User: This thioesterase site combines a strand edge, whose backbone needs hydrogen-bond partners, with greasy side chains bordered by charged ones. How can a 77-residue minibinder satisfy that mixture?

Target: MIDEARLQSELKRLSGWARFRAFTVLSMPSAAFVGLRFVRADEEVCVTSIPGGWRSQNPFKTMYWAAQGMAAELATGVVPFAISRTTKRGIRMFVVGTEAAFVKRAKGKIVFTCEDIAAARAAIEETLTTGEKIDLDLRAVGRDSDGDIVSEWVFKWNFRARENQ

Starting binder: GKTYELDRNVFIRVEDRLDANGNVVPAVVLTMRAPRPDEPFSFSFLSPELFFKVDEAIEAFLDGELTPEELEEILSQ

A model of the two together, with the target as the first chain:
């Protein structure tokens, strides 16, 4: 079962700038290099960002499409990850596919929002109850400082509760 | 739009999407699928050359510099 108190504590810890930076430097150095941040999450929404600039640019001086993908994936994945770390069983989780639509050149700071967090939580509760694999599409939308959509993402997640031990 | 296979489990197409104001705008759609567990790995490691080609094509198309046919020609190389 999801331990809500531990989950909220973990999400608060992960949203701390210095703690997330240390985590990414040690565990996801490419994400640290491009300045990926976990901004916040609640029961409905998760927000991540990349500041743009030289570290994430492509040869055309806009944000490299793969850098956008890092932030979009994190927006869909950080809450499931935090649940995995705060349940006794843990959750086996990985992306089995993705789709990305590029609508506008990404310049400057891009903010990615996933609004499917309630569905992700429900899927995790289901695999914790049944032990079965659950496939779920989670969406993230990237917006620039003008409020314009620059990219739209779908990540096809696979979740499965680990066996008790 | 027509779907073009760039590499094993990597696809591209053009599709209409809505911007923040509700206007219809064209988008380049990239789809990547990981192999199933019972397939020989791997999730594709796109070559650096392919990464740059994809990025160049996305930028040129969003600028209106490419038709769908020109995009196909670039991506089919």
């Amino acid at each position: 079962m999801i331990d809500e108190a531990r989950l909220q504590s973990e999400l608060k810890r992960l949203s701390g700038w210095a703690r997330f930076r240390a985590f990414t430097v040690l565990s996801m150095p490419s994400a640290a290099f491009v300045g990926l941040r976990f901004v916040r999450a609640d029961e409905e929404v998760c927000v991540t960002s990349i500041p743009g600039g030289w570290r994430s640019q492509n040869p055309f001086k806009t944000m490299y499409w793969a850098a956008q993908g890092m932030a979009a994936e994190l927006a869909t994945g950080v809450v499931p990850f935090a649940i995995s770390r705060t349940t006794k069983r843990g959750i086996r989780m990985f992306v089995v596919g993705t789709e990305a639509a590029f609508v506008k050149r990404a310049k400057g700071k891009i903010v990615f929002t996933c609004e499917d967090i309630a569905a992700a939580r429900a899927a995790i509760e289901e695999t914790l109850t049944t032990g079965e694999k659950i496939d779920l599409d989670l969406r993230a939308v990237g917006r620039d400082s003008d409020g314009d959509i620059v990219s739209e993402w779908v990540f096809k997640w696979n979740f499965r509760a680990r066996e008790n031990q | 739009g027509k779907t073009y296979e760039l590499d094993r489990n990597v696809f591209i197409r053009v599709e209409d999407r809505l911007d923040a104001n509700g206007n219809v705008v064209p988008a380049v759609v990239l789809t990547m699928r990981a192999p199933r567990p019972d397939e020989p790995f791997s999730f594709s490691f796109l070559s650096p050359e392919l990464f740059f080609k994809v990025d160049e094509a996305i930028e040129a198309f969003l600028d209106g510099e490419l038709t769908p046919e020109e995009l196909e020609e670039i991506l089919s190389q």

Expert: The starting binder pairs V28, L30, M32 and A34 with the target's backbone at F102, A100, T98 and V96, and lays a helix beside target W65. Every structure and outcome here is computed, and none is measured. Each variant mutates the incumbent, the best binder so far.

User: After F51→Q, is the binder worse than at the start?

Expert: No, it is predicted to bind better and becomes the incumbent. The helix phenylalanine rests against target Y64 and W65, whereas glutamine hydrogen-bonds to Y64 and has a backbone hydrogen bond with W65. The binder's loop also engages, with P40 meeting target F94 and F41 pairing with target V95. Either change could contribute.

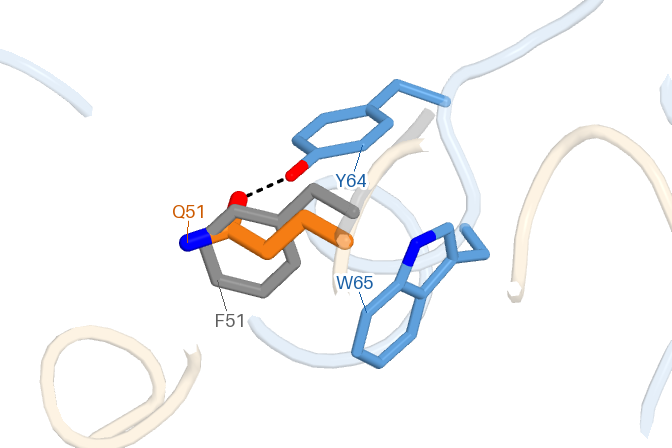
F51→Q beside target Y64 and W65, with the old side chain gray, the new one orange and target residues blue. Each close-up shows one of several predicted models, with close polar atoms joined by dashes; the text counts only contacts that most of the models share.

User: Does Q51→I/D55→F leave affinity intact?

Expert: Yes, predicted affinity is about the same, so the incumbent stays. These helix positions give up hydrogen bonds to target Y64, W65 and N58 for nonpolar contact with W65 and F102, while binder L30 loses W65. Gains and losses may cancel.

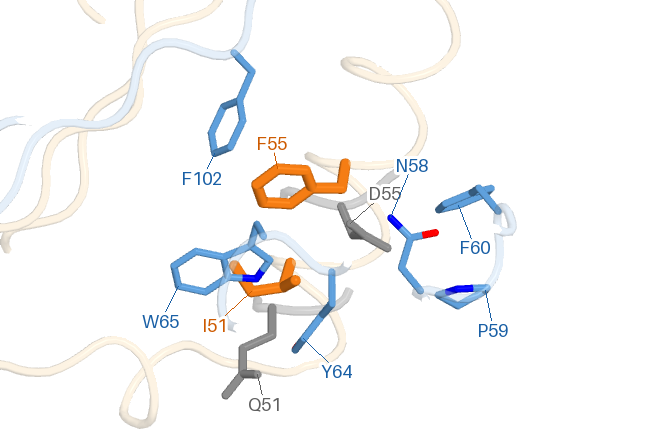
Q51→I/D55→F near target N58, F60, Y64, W65 and F102.

User: What is the expected effect of L46→F?

Expert: It is expected to diminish binding and is dropped. The loop leucine touches target W65, and the variant cannot be placed reliably. A rigid ring may be too bulky there.

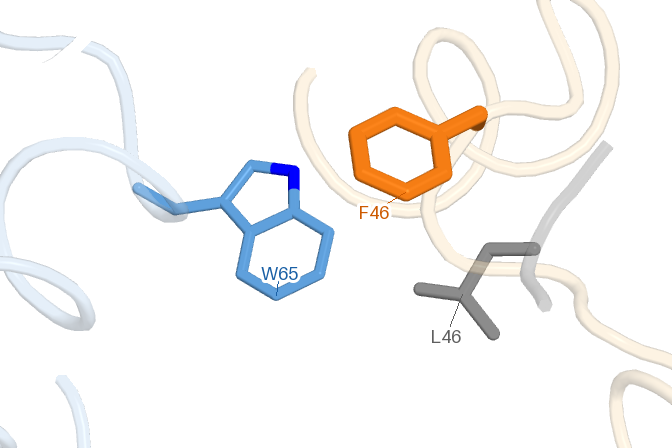
L46→F by target W65, laid onto the earlier design's pose.

User: Is I12→L/F45→H a favourable change?

Expert: It is predicted to be neutral and is not kept. Neither the strand position 12 nor the loop position 45 holds a lasting target contact, before or after, which probably explains it.

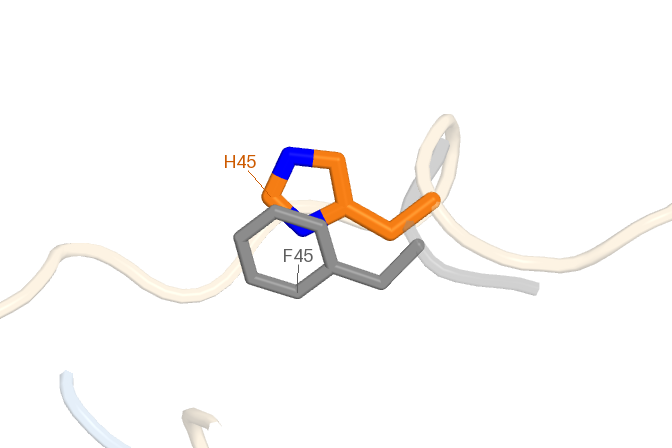
F45→H, with no target residue near enough to draw.

User: I'm thinking about L30→G. Worth it?

Expert: Probably not; binding is predicted to fall sharply, so leucine stays. From the pairing strand, it lies against target W65 and F102 while its backbone bonds to A100. The variant has no dependable pose. Glycine removes the hydrophobic side chain and may also loosen the strand.

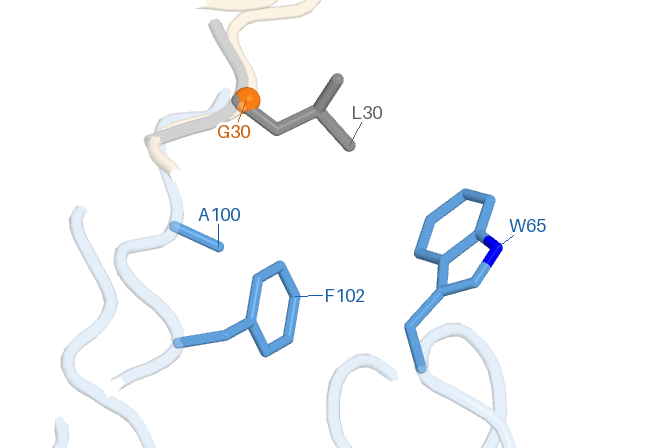
L30→G with target W65, A100 and F102.

User: Is the A20→S/P40→E variant worse than the incumbent?

Expert: No, its modelled binding is better, and both loop mutations carry forward. Alanine only grazes target G147 and I149, while serine hydrogen-bonds to their backbone. Position 40 touches target F94 either way. The new bonds are a plausible cause, but neither mutation is tested alone.

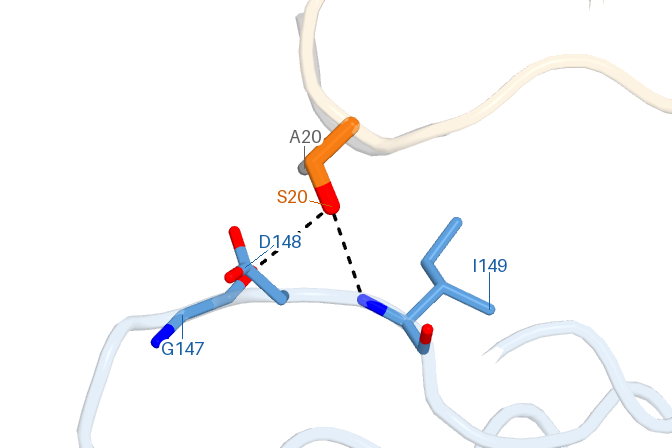
A20→S beside target G147, D148 and I149.

User: After V29→A/F41→L, is the binder worse?

Expert: Yes, it is predicted to bind far worse and is discarded. In the incumbent, strand residue V29 contacts target E99 and A101, and loop residue F41 covers target V95, V96 and T98. No trustworthy pose emerges with both shrunk. Lost packing is likely, though the blame cannot be divided.

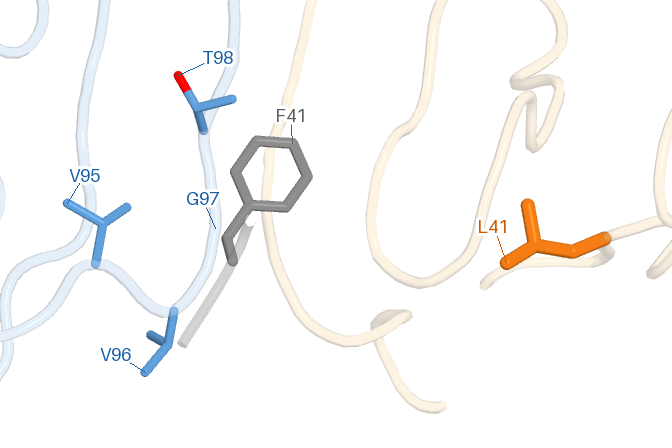
F41→L against target V95 through T98, laid onto the earlier design's pose.

User: Does R13→N/A34→P preserve affinity?

Expert: No, computed affinity drops steeply, and the incumbent stands. Binder strand residue R13 forms a salt bridge with target E99, and loop residue A34 pairs with target V96. Asparagine has no charge and proline no backbone NH, so either might explain why the variant finds no reliable placement.

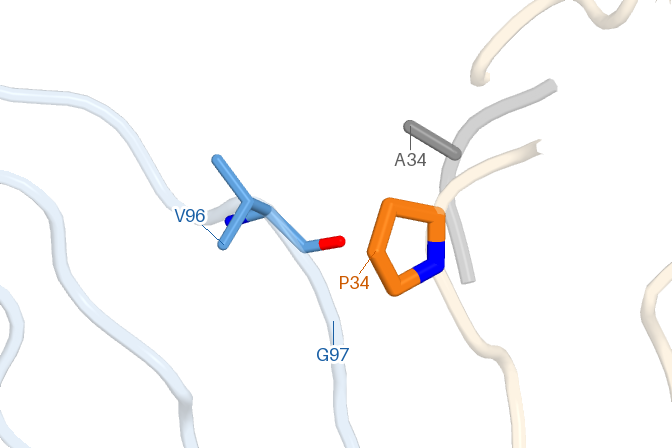
A34→P next to target V96 and G97.

User: What should A27→D/F41→Y do to binding?

Expert: It is expected to diminish binding greatly and is rejected. Its pose is uncertain. Aspartate brings charge to where the strand's alanine meets nonpolar target V103, and tyrosine adds a hydroxyl to the ring near target V95 and V96. Burying either polar group could be costly.

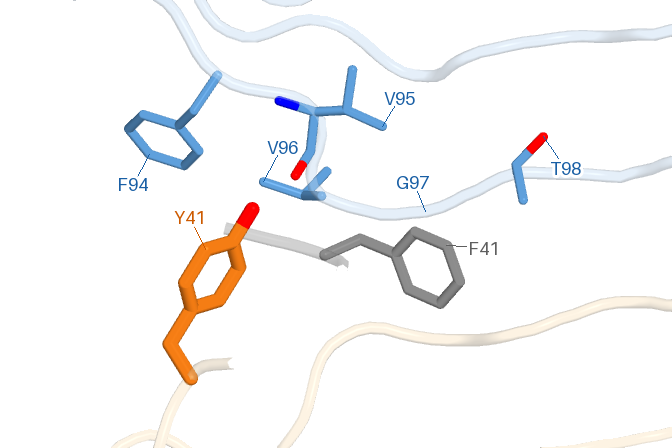
F41→Y along target F94 through T98, laid onto the earlier design's pose.

User: Would E39→G/E59→K be favourable?

Expert: Yes, the prediction is favourable, making this the incumbent. Loop position 39 only skims target F94 to V96 in either form. In the helix, E59 hydrogen-bonds to target N58 and T62 and forms a salt bridge with R105, whereas lysine merely touches target F60. These contacts do not explain the gain.

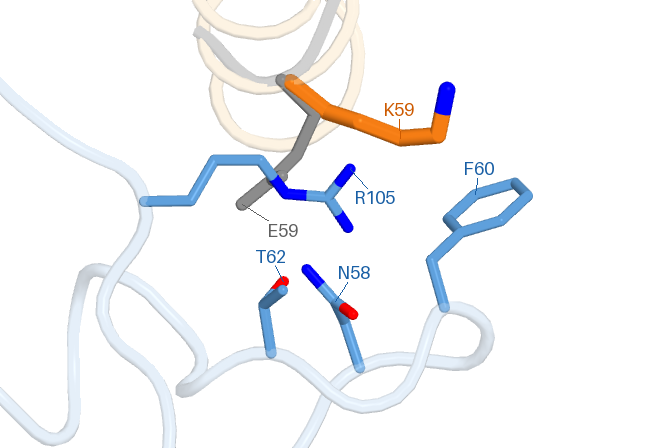
E59→K among target N58, F60, T62 and R105.

User: Is V54→I worth making?

Expert: Probably, yes. A gain in binding is predicted, and the mutation is kept. Both side chains reach from the helix to target W65. Isoleucine's extra carbon plausibly fills the space beside the indole ring more snugly.

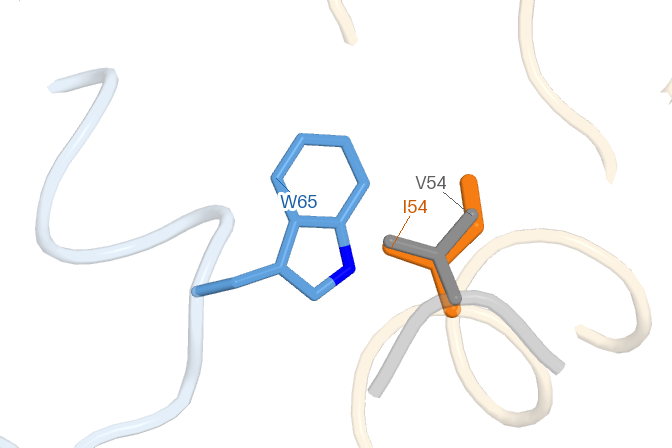
V54→I beside target W65.

User: Is the R17→I/F52→A variant worse at binding?

Expert: No, it is predicted to be better and takes over. Strand position 17 keeps target V103 but loses A101 and the salt bridge to E152. In the helix, F52 has no stable contact, and alanine just brushes target M63. Binder S20 switches its hydrogen bonding to target E152, while binder D19 meets target I149 but also nears E152's like charge. This mixed rearrangement leaves the cause unclear.

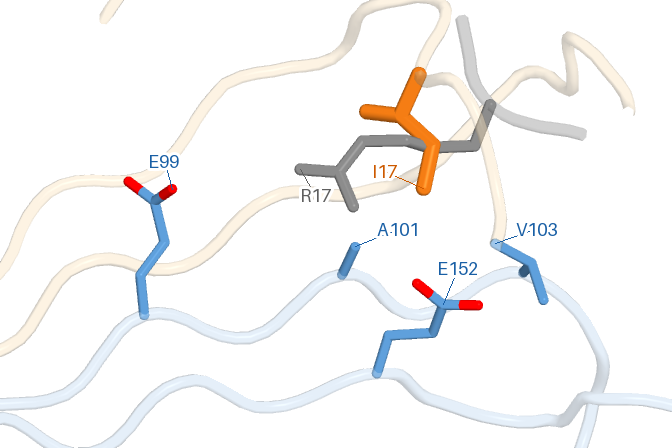
R17→I with target E99, A101, V103 and E152.

User: After A52→G, is the binder worse than the incumbent?

Expert: No, modelled binding is about the same, and alanine stays. A glancing contact moves from target M63 to T62. Elsewhere, binder D38 gains a salt bridge to target K133 as the helix loses contacts with target K61 and M63, possibly an even trade.

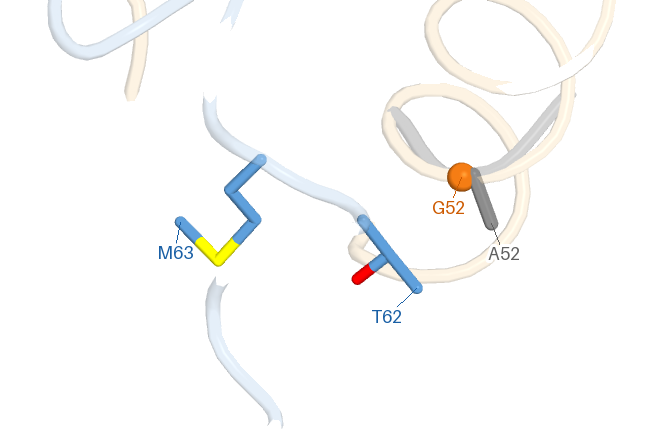
A52→G near target T62 and M63.

User: Does A27→G/M32→F leave affinity intact?

Expert: No, predicted affinity drops, and neither strand mutation is kept. Position 27 remains marginal, and phenylalanine retains methionine's contacts with target W65 and T98, although binder S20 loses its backbone bond with target E152. Glycine's flexibility or the ring's bulk might hurt, but the contacts do not settle it.

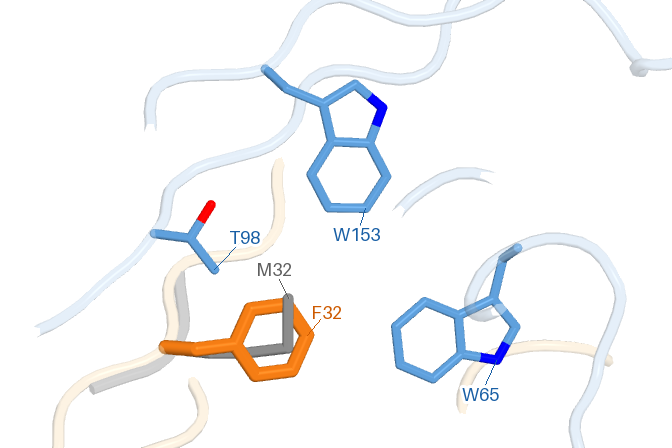
M32→F among target W65, T98 and W153.

User: What effect is expected from L30→Y/D55→M?

Expert: Much weaker binding is expected, so the incumbent holds. The variant has no convincing pose. Tyrosine may crowd leucine's place by target W65 and F102, which, alongside the glycine result, suggests a size preference. Replacing helix residue D55, which touches target M63 and W65, could also matter.

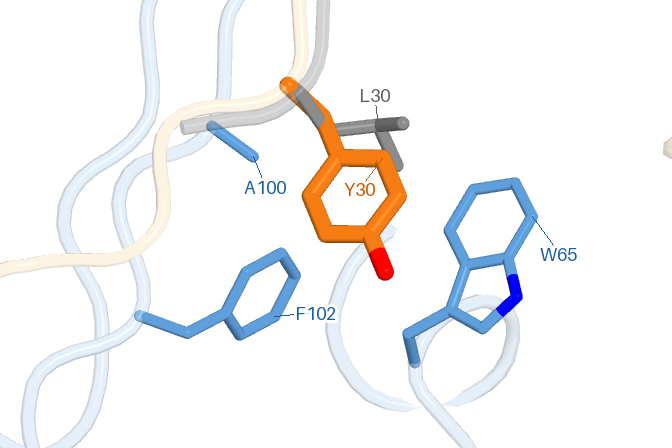
L30→Y with target W65, A100 and F102.

User: Is Q51→Y favourable?

Expert: It is predicted to be neutral, so glutamine remains. Tyrosine keeps contact with target M63 and W65, including the backbone bond with W65, and adds A66 but loses the hydrogen bond to M63's backbone. Extra packing may offset that loss, so the earlier gain over phenylalanine need not mean that rings are unwelcome.

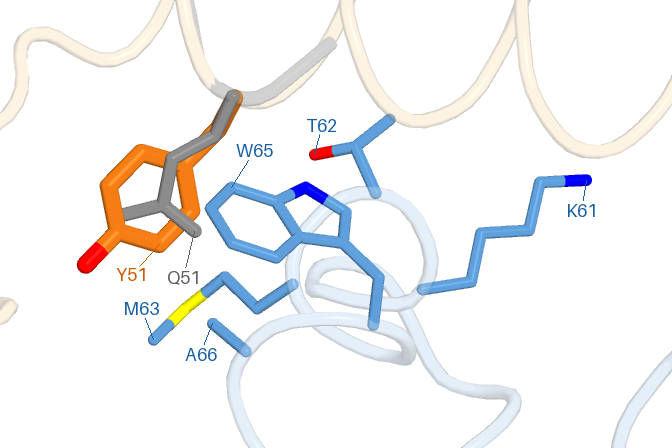
Q51→Y near target M63, W65 and A66.

User: Which design is best overall?

Expert: The one carrying R17→I/A20→S/E39→G/P40→E/F51→Q/F52→A/V54→I/E59→K. It is predicted to bind far better than the start, with a confidently modelled interface.

Final binder: GKTYELDRNVFIRVEDILDSNGNVVPAVVLTMRAPRPDGEFSFSFLSPELQAKIDEAIKAFLDGELTPEELEEILSQ

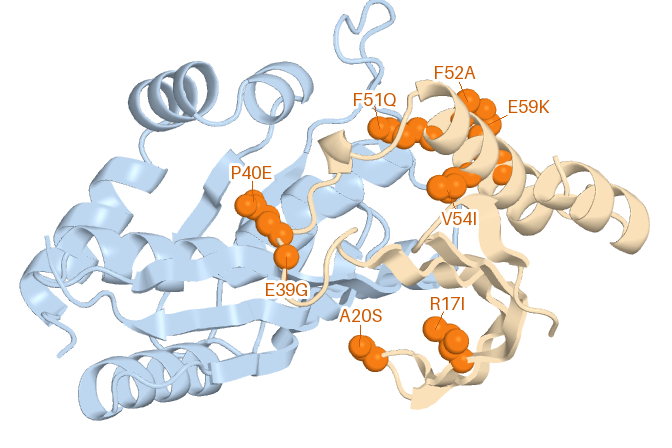
The final complex, with the target pale blue, the binder pale orange and side chains that differ from the start as orange spheres.

User: What does this target want from a binder?

Expert: The predictions favour backbone pairing with the target's V95 to F102 strand through binder positions 28, 30, 32, 34 and 41. They also favour fitted nonpolar side chains around target W65, supplied by binder L30, M32, F43, L46, I54 and I58. Single mutations support leucine at 30 and 46, isoleucine at 54, and glutamine or tyrosine at 51.

Paired mutations suggest, less firmly, keeping binder V29, F41, a hydrogen-bonding serine at 20 and a positive charge at 13 facing target E99. The salt bridges from binder positions 17 and 59 appear dispensable.

The predictions disfavour glycine at 30 and phenylalanine at 46. With the blame shared in pairs, they also argue against tyrosine at 30, phenylalanine at 32, proline at 34, aspartate or glycine at 27, and leucine or tyrosine at 41.